# Reading an Antibody Interface on Ribosomal Protein bL21

## The starting interface

The target is bL21, a protein of the large ribosomal subunit in bacteria. The binder is an antibody Fv, a paired heavy and light variable domain. Structures and outcomes alike are computed, not measured: each verdict on binding is a prediction drawn from a modelled interface.

Target sequence: MYAVVETGGKQYRVAPGQKVRVDRLEGELGSEVTLDHVLVVVDDNHNLTAGNPTVAGAVVSARIVEQHRERKVLVFKYAKRKRRRVKTGSRHYYTTLHIGEIRN

Starting binder, heavy then light chain: VH: EVKLHQSGAELVNPGASVKISCKAPGYNIEKQMIEWVKQRPGHGLEWIGEILSLIKFINYNEKFKDKATFTADTSSNTAYMQLSSLTSDDSAVYYCAKDLSDYWGQGTTVTVSS VL: DIELTQSPSSMYASLGERVTITCKASQDIYKFVNWFQQKPGKSPKTLIYHADKLDDGVPSRFSGSGSGQDYSLIISSLEFEDMGIYYCLQYYVLPLTFGGGTKLELK

Modelled complex:
Amino acid sequence: MYAVVETGGKQYRVAPGQKVRVDRLEGELGSEVTLDHVLVVVDDNHNLTAGNPTVAGAVVSARIVEQHRERKVLVFKYAKRKRRRVKTGSRHYYTTLHIGEIRN
Amino acid sequence: EVKLHQSGAELVNPGASVKISCKAPGYNIEKQMIEWVKQRPGHGLEWIGEILSLIKFINYNEKFKDKATFTADTSSNTAYMQLSSLTSDDSAVYYCAKDLSDYWGQGTTVTVSS
Amino acid sequence: DIELTQSPSSMYASLGERVTITCKASQDIYKFVNWFQQKPGKSPKTLIYHADKLDDGVPSRFSGSGSGQDYSLIISSLEFEDMGIYYCLQYYVLPLTFGGGTKLELK
Repeated sequence: MYAVVETGGKQYRVAPGQKVRVDRLEGELGSEVTLDHVLVVVDDNHNLTAGNPTVAGAVVSARIVEQHRERKVLVFKYAKRKRRRVKTGSRHYYTTLHIGEIRN
Repeated sequence: EVKLHQSGAELVNPGASVKISCKAPGYNIEKQMIEWVKQRPGHGLEWIGEILSLIKFINYNEKFKDKATFTADTSSNTAYMQLSSLTSDDSAVYYCAKDLSDYWGQGTTVTVSS
Repeated sequence: DIELTQSPSSMYASLGERVTITCKASQDIYKFVNWFQQKPGKSPKTLIYHADKLDDGVPSRFSGSGSGQDYSLIISSLEFEDMGIYYCLQYYVLPLTFGGGTKLELK
């Protein structure tokens, strides 16, 4: 059984018991979250239920198990000439979820 | 029960493109999670990526992101994988498979002439 | 990427023998493992999903077990039709990755 959920404008395939890294969500470590933008649910018999755009009444429970906070990478802009210092990396913010139940 | 049917063998020139089809008779292809897999002697099985076209859910293996493109055509009920800029390393059997590799197509042999 | 190491890479076994094929992951994959059989000239066929669940129509002599990083496919009593190559696949994280395969041949 799995679902495809949407959070932060991105889609994730999730299954009960899985740890999934998503773009940062608000919440404390150990708190529960509910993912209610469920686009698809596939059951153990491989039956797909698709939403329009979400599956009505479907939710995925999860628990925050990691909040990754890296030091911000500063983007420097030079004066009025609009010359920019080139950055090869960006700040990577993510939340690791432990997926609980898929309720449909 | 879903049965996947793939297009026939392809013999192609280096640098060309090829488009492999995958059909699931009796099912709406856009509602199937379609996995694409490459098999070469000595290299085993490699996951190319997956598509669920109904919701435009697509994942590529980074190794193949510049090689493979997935599409689906609802009017013909067919999923496609296009391979571009072919080299001899692309000579392989290519499979489509449904839903975490639950069902497999018969495979499509692509041979890139040397 | 998660690496799956299958052992043995090949083996010979006798009819009626108990066969064990192993798949070791480079990290915990929490039972997100499938097992496939590929007979010569055929496409792969699913045997076991989610580490230990028998797929429909698969003979009961096949079973799966394991947790964490260590998983096994077991054939309780080998039959002639079981010859072929066996693969594990992890689907815990992207990209999906296969084990290197285990070729099973009649002794």

Binder residues carry the prefix H: or L:, and target residues have none. Numbering runs sequentially along each chain, so it will not match the usual antibody schemes.

The starting design sits mostly on target strands. At the centre, CDR-H2 covers a greasy patch: H:L52 rests on V40 and L48, H:I55 on V4, L39 and V40, and H:F57 on V4, Q11, Y12 and R13. The backbone of H:I55 also hydrogen-bonds to Q11. Two acids, H:E35 and H:E50, form salt bridges with R13. H:M33 lies against Y2, while H:D99 hydrogen-bonds to Y2 and H46. On the light-chain side, L:F32 and L:Y92 cover the stretch from A15 to Q18. This is the first current lead.

## The R13 side and its surroundings

Problem. One design makes three swaps: H:E50W, H:F57Q and L:Y92T. In the current lead, H:E50 pairs with R13, H:F57 covers V4, Q11, Y12 and R13, and L:Y92 packs against Q18 and bonds to it through its backbone. Which direction does binding move?

Solution. Sharply downward, by prediction, so the current lead stays. The model finds no placement it can trust, leaving no new contacts to read. The trio removes an acid facing R13 and two aromatic rings, which may be costly, but the swaps cannot be judged separately.

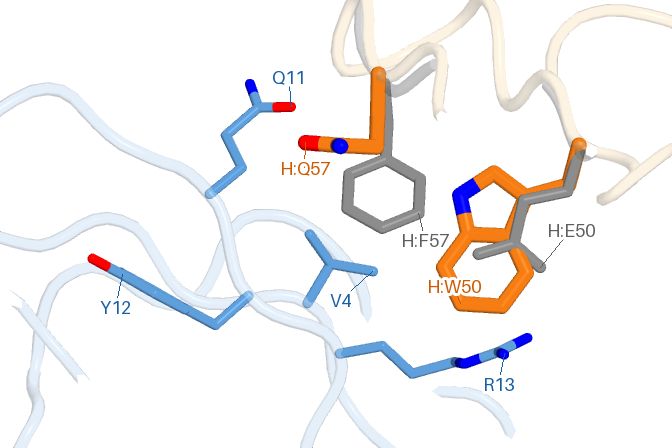
Close-up of H:F57Q and H:E50W, the variant laid onto the earlier design's pose, with the old side chains gray, the new ones orange and target residues V4, Q11, Y12 and R13 blue. Only one of the repeated predictions is pictured each time, with dashes for its possible hydrogen bonds; some don't hold up in repeat predictions, and the text doesn't count them.

Problem. H:L100N changes a CDR-H3 leucine that rests on R13 into a smaller, polar residue. Should it go into the affinity-maturation round?

Solution. Optional; predicted binding is about the same, and the swap is not carried forward. H:N100 only grazes Y2 and R13. The model also drops the H:E35 salt bridge and both H:D99 hydrogen bonds, so the contacts alone do not explain why the result holds level.

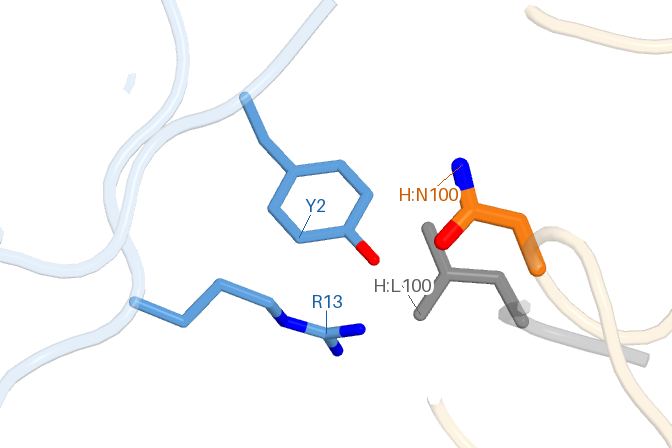
Close-up of H:L100N with target residues Y2 and R13.

Problem. The next design combines H:M33E, H:D99E and L:F32Y. In the current lead, H:M33 packs on Y2, H:D99 hydrogen-bonds to Y2 and H46, and L:F32 lies over A15, G17 and Q18. Is complex formation with the target favoured or disfavoured?

Solution. Strongly disfavoured, the model predicts, and the current lead is unchanged. No dependable pose emerges. H:M33E puts a charge where a greasy side chain met an aromatic ring, a plausible problem, though the other two swaps could share the blame.

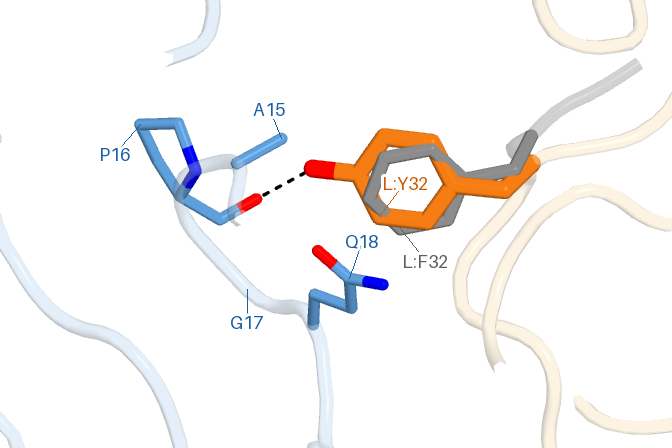
Close-up of L:F32Y with target residues A15, P16, G17 and Q18.

Problem. Consider H:F57L, alone. The phenylalanine touches V4, Q11, Y12 and R13; leucine is also greasy, but has no ring. Does the swap raise, lower or preserve binding to the target?

Solution. It lowers predicted binding by a wide margin, and the lead remains as it was. The modelled complex is too uncertain to supply contacts. Since this swap stands alone, the loss belongs to it: hydrophobicity by itself seems insufficient here, and the flat aromatic ring probably matters.

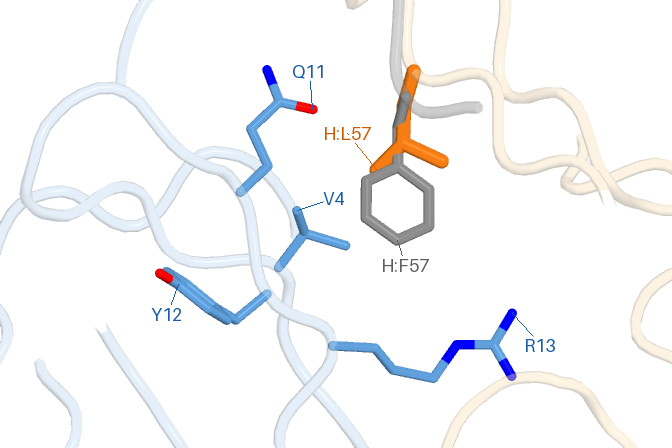
Close-up of H:F57L with target residues V4, Q11, Y12 and R13.

## The light-chain edge and the CDR-H2 floor

Problem. L:Y92R replaces a CDR-L3 tyrosine that packs on Q18 and hydrogen-bonds to it through its backbone. Which direction does binding move?

Solution. Downward, in the prediction, so the swap is dropped. This happens even though L:R92 keeps the backbone bond to Q18, adds a side-chain bond to the backbone of G17, and packs on both Q18 and K19. One likely cost is charge: arginine and K19 are both positive.

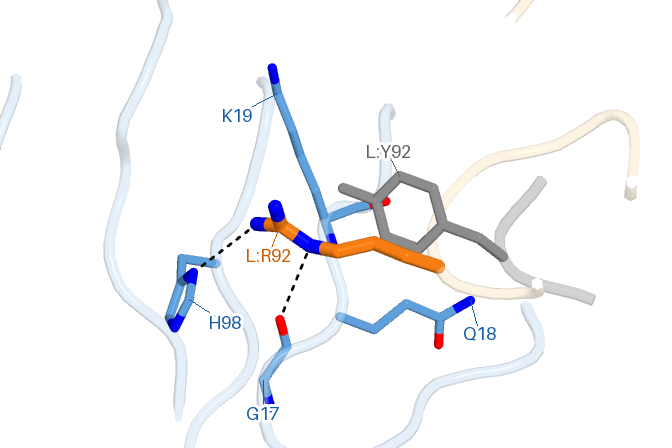
Close-up of L:Y92R with target residues G17, Q18, K19 and H98.

Problem. Three heavy-chain swaps arrive together: H:M33I, H:E50D and H:L54W. H:M33 packs on Y2, H:E50 pairs with R13, and H:L54 makes only slight contact with A50. Should this set go into the affinity-maturation round?

Solution. No; it is predicted to undermine binding severely, and the current lead stands. The binder's placement can't be trusted, so no contacts can be compared. Aspartate keeps the negative charge but is shorter than glutamate, and tryptophan is much bulkier than leucine. Either change might hurt, and nothing here separates them.

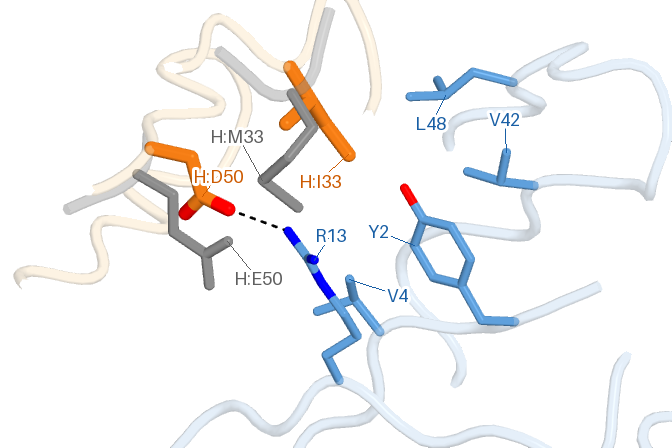
Close-up of H:M33I and H:E50D with target residues Y2, V4, R13, V42 and L48.

Problem. H:L52S trades a leucine seated on V40 and L48 for a small, polar serine. Is complex formation favoured or disfavoured?

Solution. Strongly disfavoured, according to the model, and the lead is kept. No reliable pose comes back. The swap acts alone, and the inference is simple: serine offers too little greasy surface to cover a valine and a leucine.

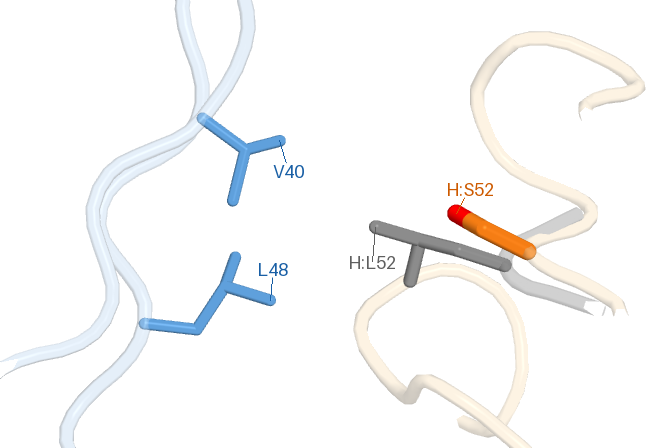
Close-up of H:L52S, the variant laid onto the earlier design's pose, with target residues V40 and L48.

## CDR-H1, CDR-H2 and CDR-L1 together

Problem. Consider H:K31R, H:F57Y and L:Y30N in one design. H:K31 only brushes L48, H:F57 covers V4, Q11, Y12 and R13, and L:Y30 only brushes K19. Does the set raise, lower or preserve binding?

Solution. It raises predicted binding, and all three swaps are carried forward in a new current lead. The side chain of H:R31 now hydrogen-bonds to the backbone of L48, and that of L:N30 to the backbone of G17. H:Y57 packs on V4 and Q11, with a backbone bond to Q11. The added polar contacts may help, but the gain belongs to the set, not to any one member.

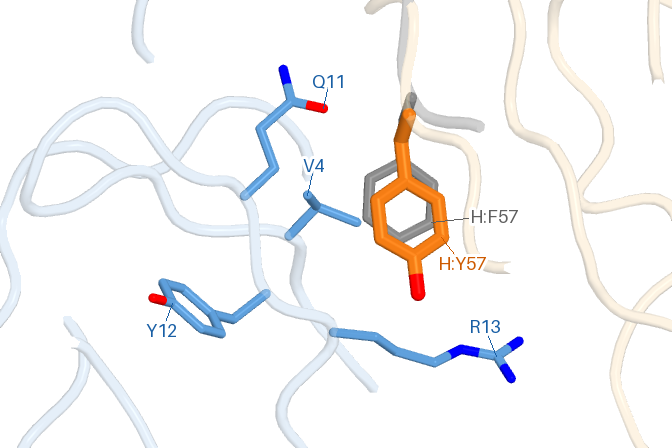
Close-up of H:F57Y with target residues V4, Q11, Y12 and R13.

Problem. L:Y92Q returns to the CDR-L3 position, where tyrosine now packs on Q18 and K19 and keeps its backbone bond to Q18. Which direction does binding move?

Solution. Nowhere much; the prediction stays about flat, and tyrosine is retained. L:Q92 packs on Q18 and its side chain bonds to the backbone of G17. Elsewhere, H:Y57 gains Y12 while H:L52 loses V40. An uncharged polar side chain seems able to stand in for the tyrosine.

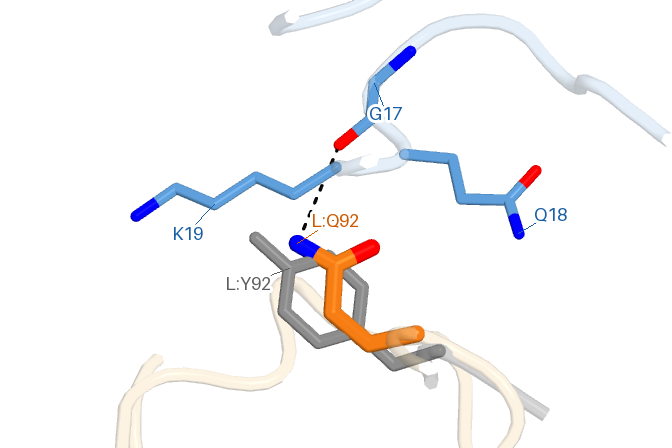
Close-up of L:Y92Q with target residues G17, Q18 and K19.

Problem. H:R31I removes the arginine whose side chain hydrogen-bonds to the backbone of L48. Should it go into the affinity-maturation round?

Solution. No; it is predicted to weaken binding, and H:R31 stays. Isoleucine only skims L48. Its side chain cannot hydrogen-bond, so the lost bond is a reasonable explanation.

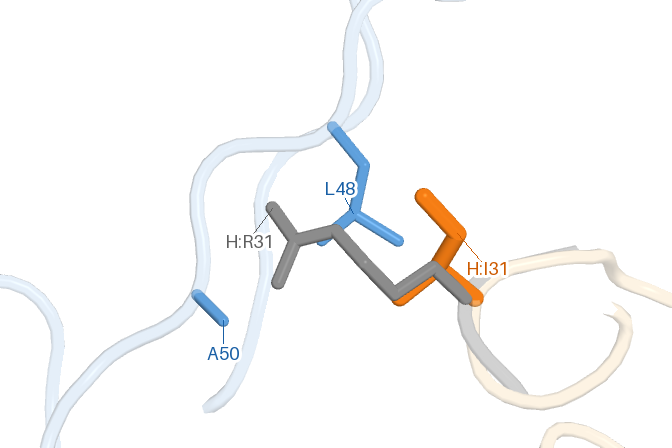
Close-up of H:R31I with target residues L48 and A50.

## CDR-H3 and the greasy strand face

Problem. H:D102Q exchanges an acid for a neutral amide in CDR-H3. In the current lead, H:D102 makes only marginal contact with H46. Is complex formation favoured or disfavoured?

Solution. Favoured, by prediction, and H:Q102 joins the current lead. The contacts do not show why: glutamine touches H46 just as lightly, while the H:E35 salt bridge to R13, the H:L52 contact with V40 and the H:D99 bond to Y2 all disappear from the model.

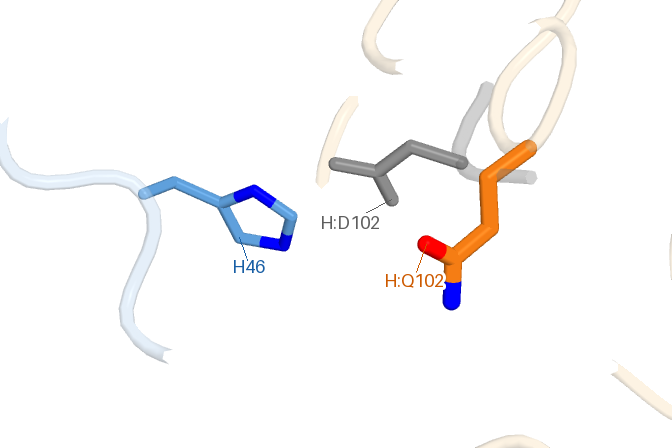
Close-up of H:D102Q, the old binder laid onto the new pose, with target residue H46.

Problem. Consider H:L52Y. The leucine now rests on L48, and tyrosine is larger and aromatic. Does the swap raise, lower or preserve binding?

Solution. It lowers predicted binding, so leucine stays. Tyrosine actually reaches more of the target, touching V40, L48 and A50, and H:L100 and L:Y49 pick up new contacts too. But the whole pose shifts: H:R31 loses L48 and H:M33 loses Y2. The larger side chain probably fits only by disturbing its neighbours.

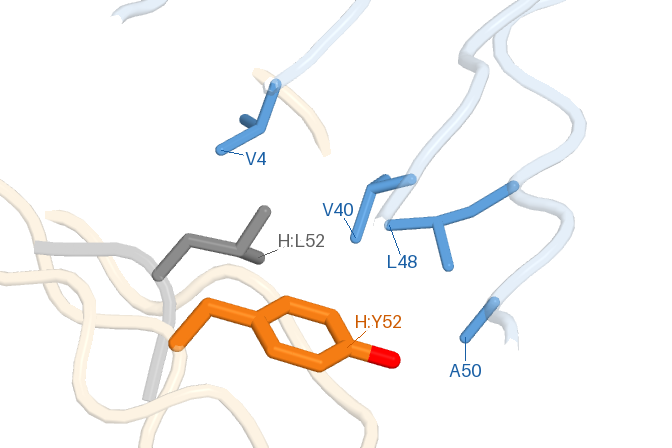
Close-up of H:L52Y with target residues V4, V40, L48 and A50.

Problem. H:M33V shortens a CDR-H1 side chain that packs on Y2 and R13. Which direction does binding move?

Solution. Downward, the model predicts, and methionine is kept. H:V33 still meets Y2 but no longer R13, although H:L52 regains V40. Valine is smaller, and its shorter reach is the likely reason.

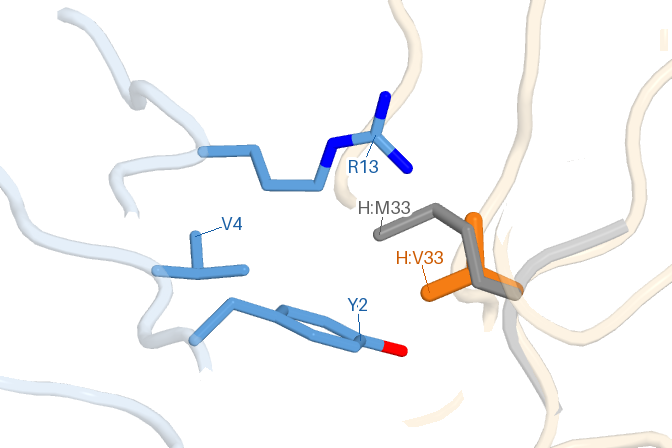
Close-up of H:M33V with target residues Y2, V4 and R13.

Problem. H:R31P tests CDR-H1 again, where the arginine packs on L48 and its side chain bonds to that residue's backbone. Should it go into the affinity-maturation round?

Solution. No; predicted binding falls, and the current lead is unchanged. Proline has little more than glancing contact with L48, and the backbone bond from H:I55 to Q11 is lost as well. As with isoleucine, the side chain cannot replace arginine's hydrogen bond.

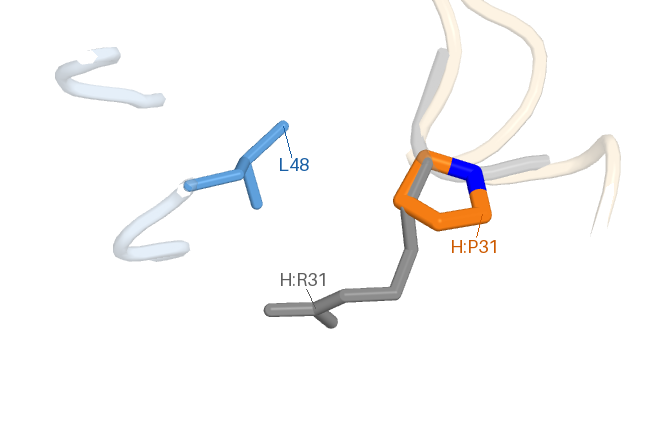
Close-up of H:R31P with target residue L48.

## Both chains around R13 and the G17 loop

Problem. L:L94F places an aromatic ring in CDR-L3, where leucine barely reaches R13. Is complex formation favoured or disfavoured?

Solution. Favoured, in the prediction, and L:F94 enters the current lead. The ring now packs on R13. H:L52 regains V40 and H:Y57 gains Y12, while H:R31 gives up its packing on L48. A larger aromatic surface against the arginine is the likely benefit.

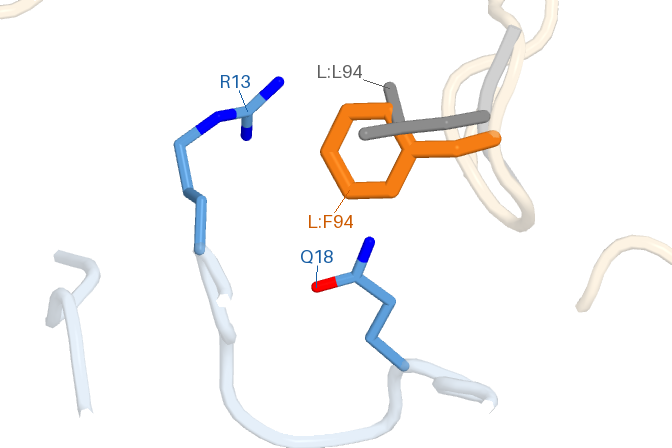
Close-up of L:L94F with target residues R13 and Q18.

Problem. Consider H:L52P, at the leucine that packs on V40 and L48. Does it raise, lower or preserve binding?

Solution. It lowers predicted binding drastically, and leucine remains. The model cannot place the complex with confidence. Proline is smaller and more rigid than leucine, so it may both cover less of the patch and constrain the loop.

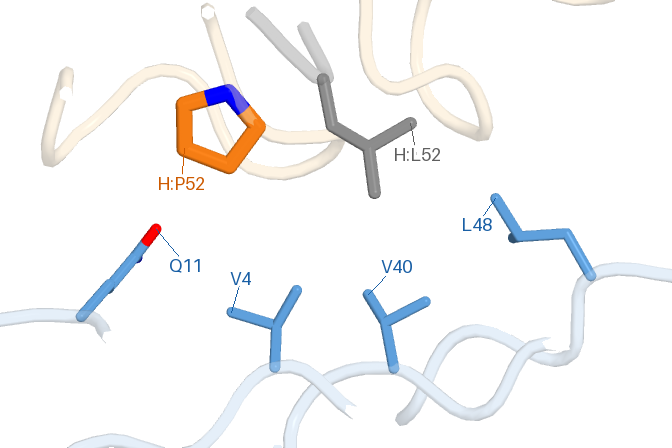
Close-up of H:L52P with target residues V4, Q11, V40 and L48.

Problem. H:R31Q, L:N30K and L:F32L come as a set. H:R31 and L:N30 use their side chains to bond to the backbones of L48 and G17 respectively, while L:F32 packs on G17 and Q18. Which direction does binding move?

Solution. Roughly nowhere, by prediction, and the set is not adopted. Both hydrogen bonds go, leaving H:Q31 with faint contact to L48 and L:K30 with faint contact to G17 and H98. L:L32 still covers G17 and Q18. H:M33 and H:Y57 gain R13, and H:D99 bonds to H46, which may offset the losses.

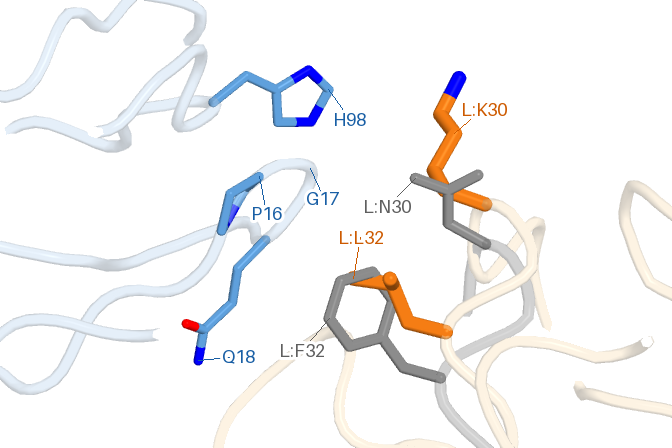
Close-up of L:F32L and L:N30K with target residues P16, G17, Q18 and H98.

Problem. The last design joins H:Y57F, L:F32Y and L:F94L. H:Y57 packs on V4, Q11 and Y12 with a backbone bond to Q11, L:F32 covers G17 and Q18, and L:F94 packs on R13. Should the set go into the affinity-maturation round?

Solution. No; it is predicted to undermine binding badly, and the lead holds. H:F57 gains R13 but loses the backbone bond. L:Y32 touches A15 and G17 and bonds to the backbone of P16, while L:L94 hardly meets R13. Reversing L:L94F probably contributes, since that swap helped alone; the rest of the loss cannot be divided.

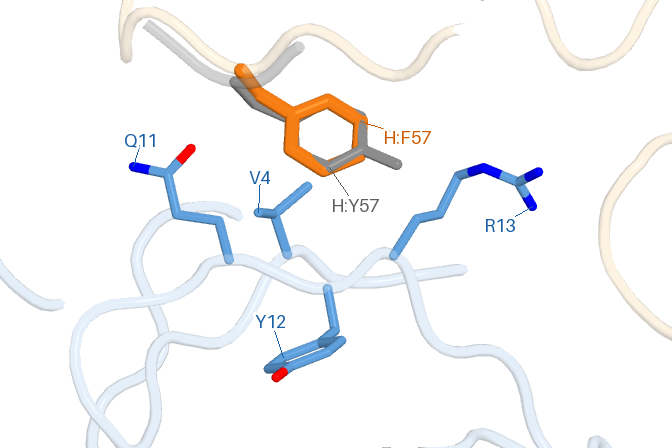
Close-up of H:Y57F with target residues V4, Q11, Y12 and R13.

## The finished interface

The overall best is therefore the lead carrying H:K31R, H:F57Y, H:D102Q, L:Y30N and L:L94F. It is predicted to bind far better than the start, and its modelled interface is confident. In this final model, H:Q102 does hydrogen-bond to H46.

Final binder, heavy then light chain: VH: EVKLHQSGAELVNPGASVKISCKAPGYNIERQMIEWVKQRPGHGLEWIGEILSLIKYINYNEKFKDKATFTADTSSNTAYMQLSSLTSDDSAVYYCAKDLSQYWGQGTTVTVSS VL: DIELTQSPSSMYASLGERVTITCKASQDINKFVNWFQQKPGKSPKTLIYHADKLDDGVPSRFSGSGSGQDYSLIISSLEFEDMGIYYCLQYYVFPLTFGGGTKLELK

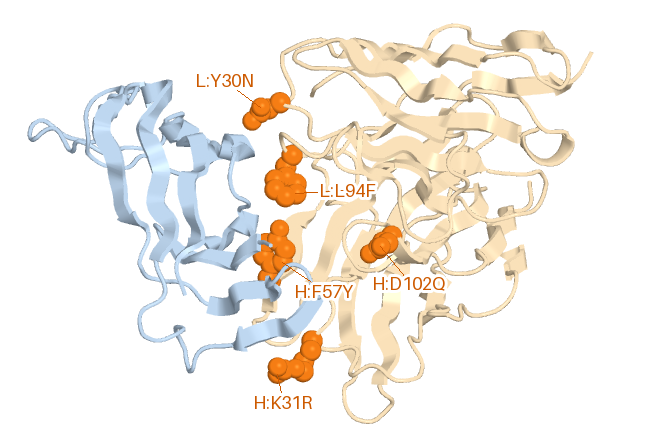
The whole final complex, with the target pale blue, the binder pale orange, and the side chains that differ from the start shown as orange spheres.

## What this target wants from a binder

The predictions favor a greasy, well-fitted CDR-H2 over V4, L39, V40 and L48. Position H:52 is the clearest case: leucine suits it, while serine, proline and the larger tyrosine each lose on their own. H:57 favors an aromatic ring, since leucine alone fails badly there. Tyrosine sits in the best design, but its advantage over phenylalanine was never isolated. H:33 favors methionine's length over valine.

Around the rim, H:31 favors arginine, which can bond to the backbone of L48; isoleucine and proline both lose, though glutamine was tolerated within a set. R13 appears to welcome an aromatic ring from L:94. An acid at H:50 makes sense opposite that positive charge, but its replacements were tried only in company, so the case is weaker.

Near G17 to K19, L:92 accepts tyrosine or glutamine, and arginine is best avoided. Asparagine at L:30 and phenylalanine at L:32 serve the best design, yet neither is proven essential. In CDR-H3, glutamine at H:102 is favored for reasons the contacts leave unclear, and H:100 tolerates change.

The broader lesson is to protect the fit at the centre and look for gains at the edges. More contacts do not guarantee a better prediction, as L:Y92R and H:L52Y both show.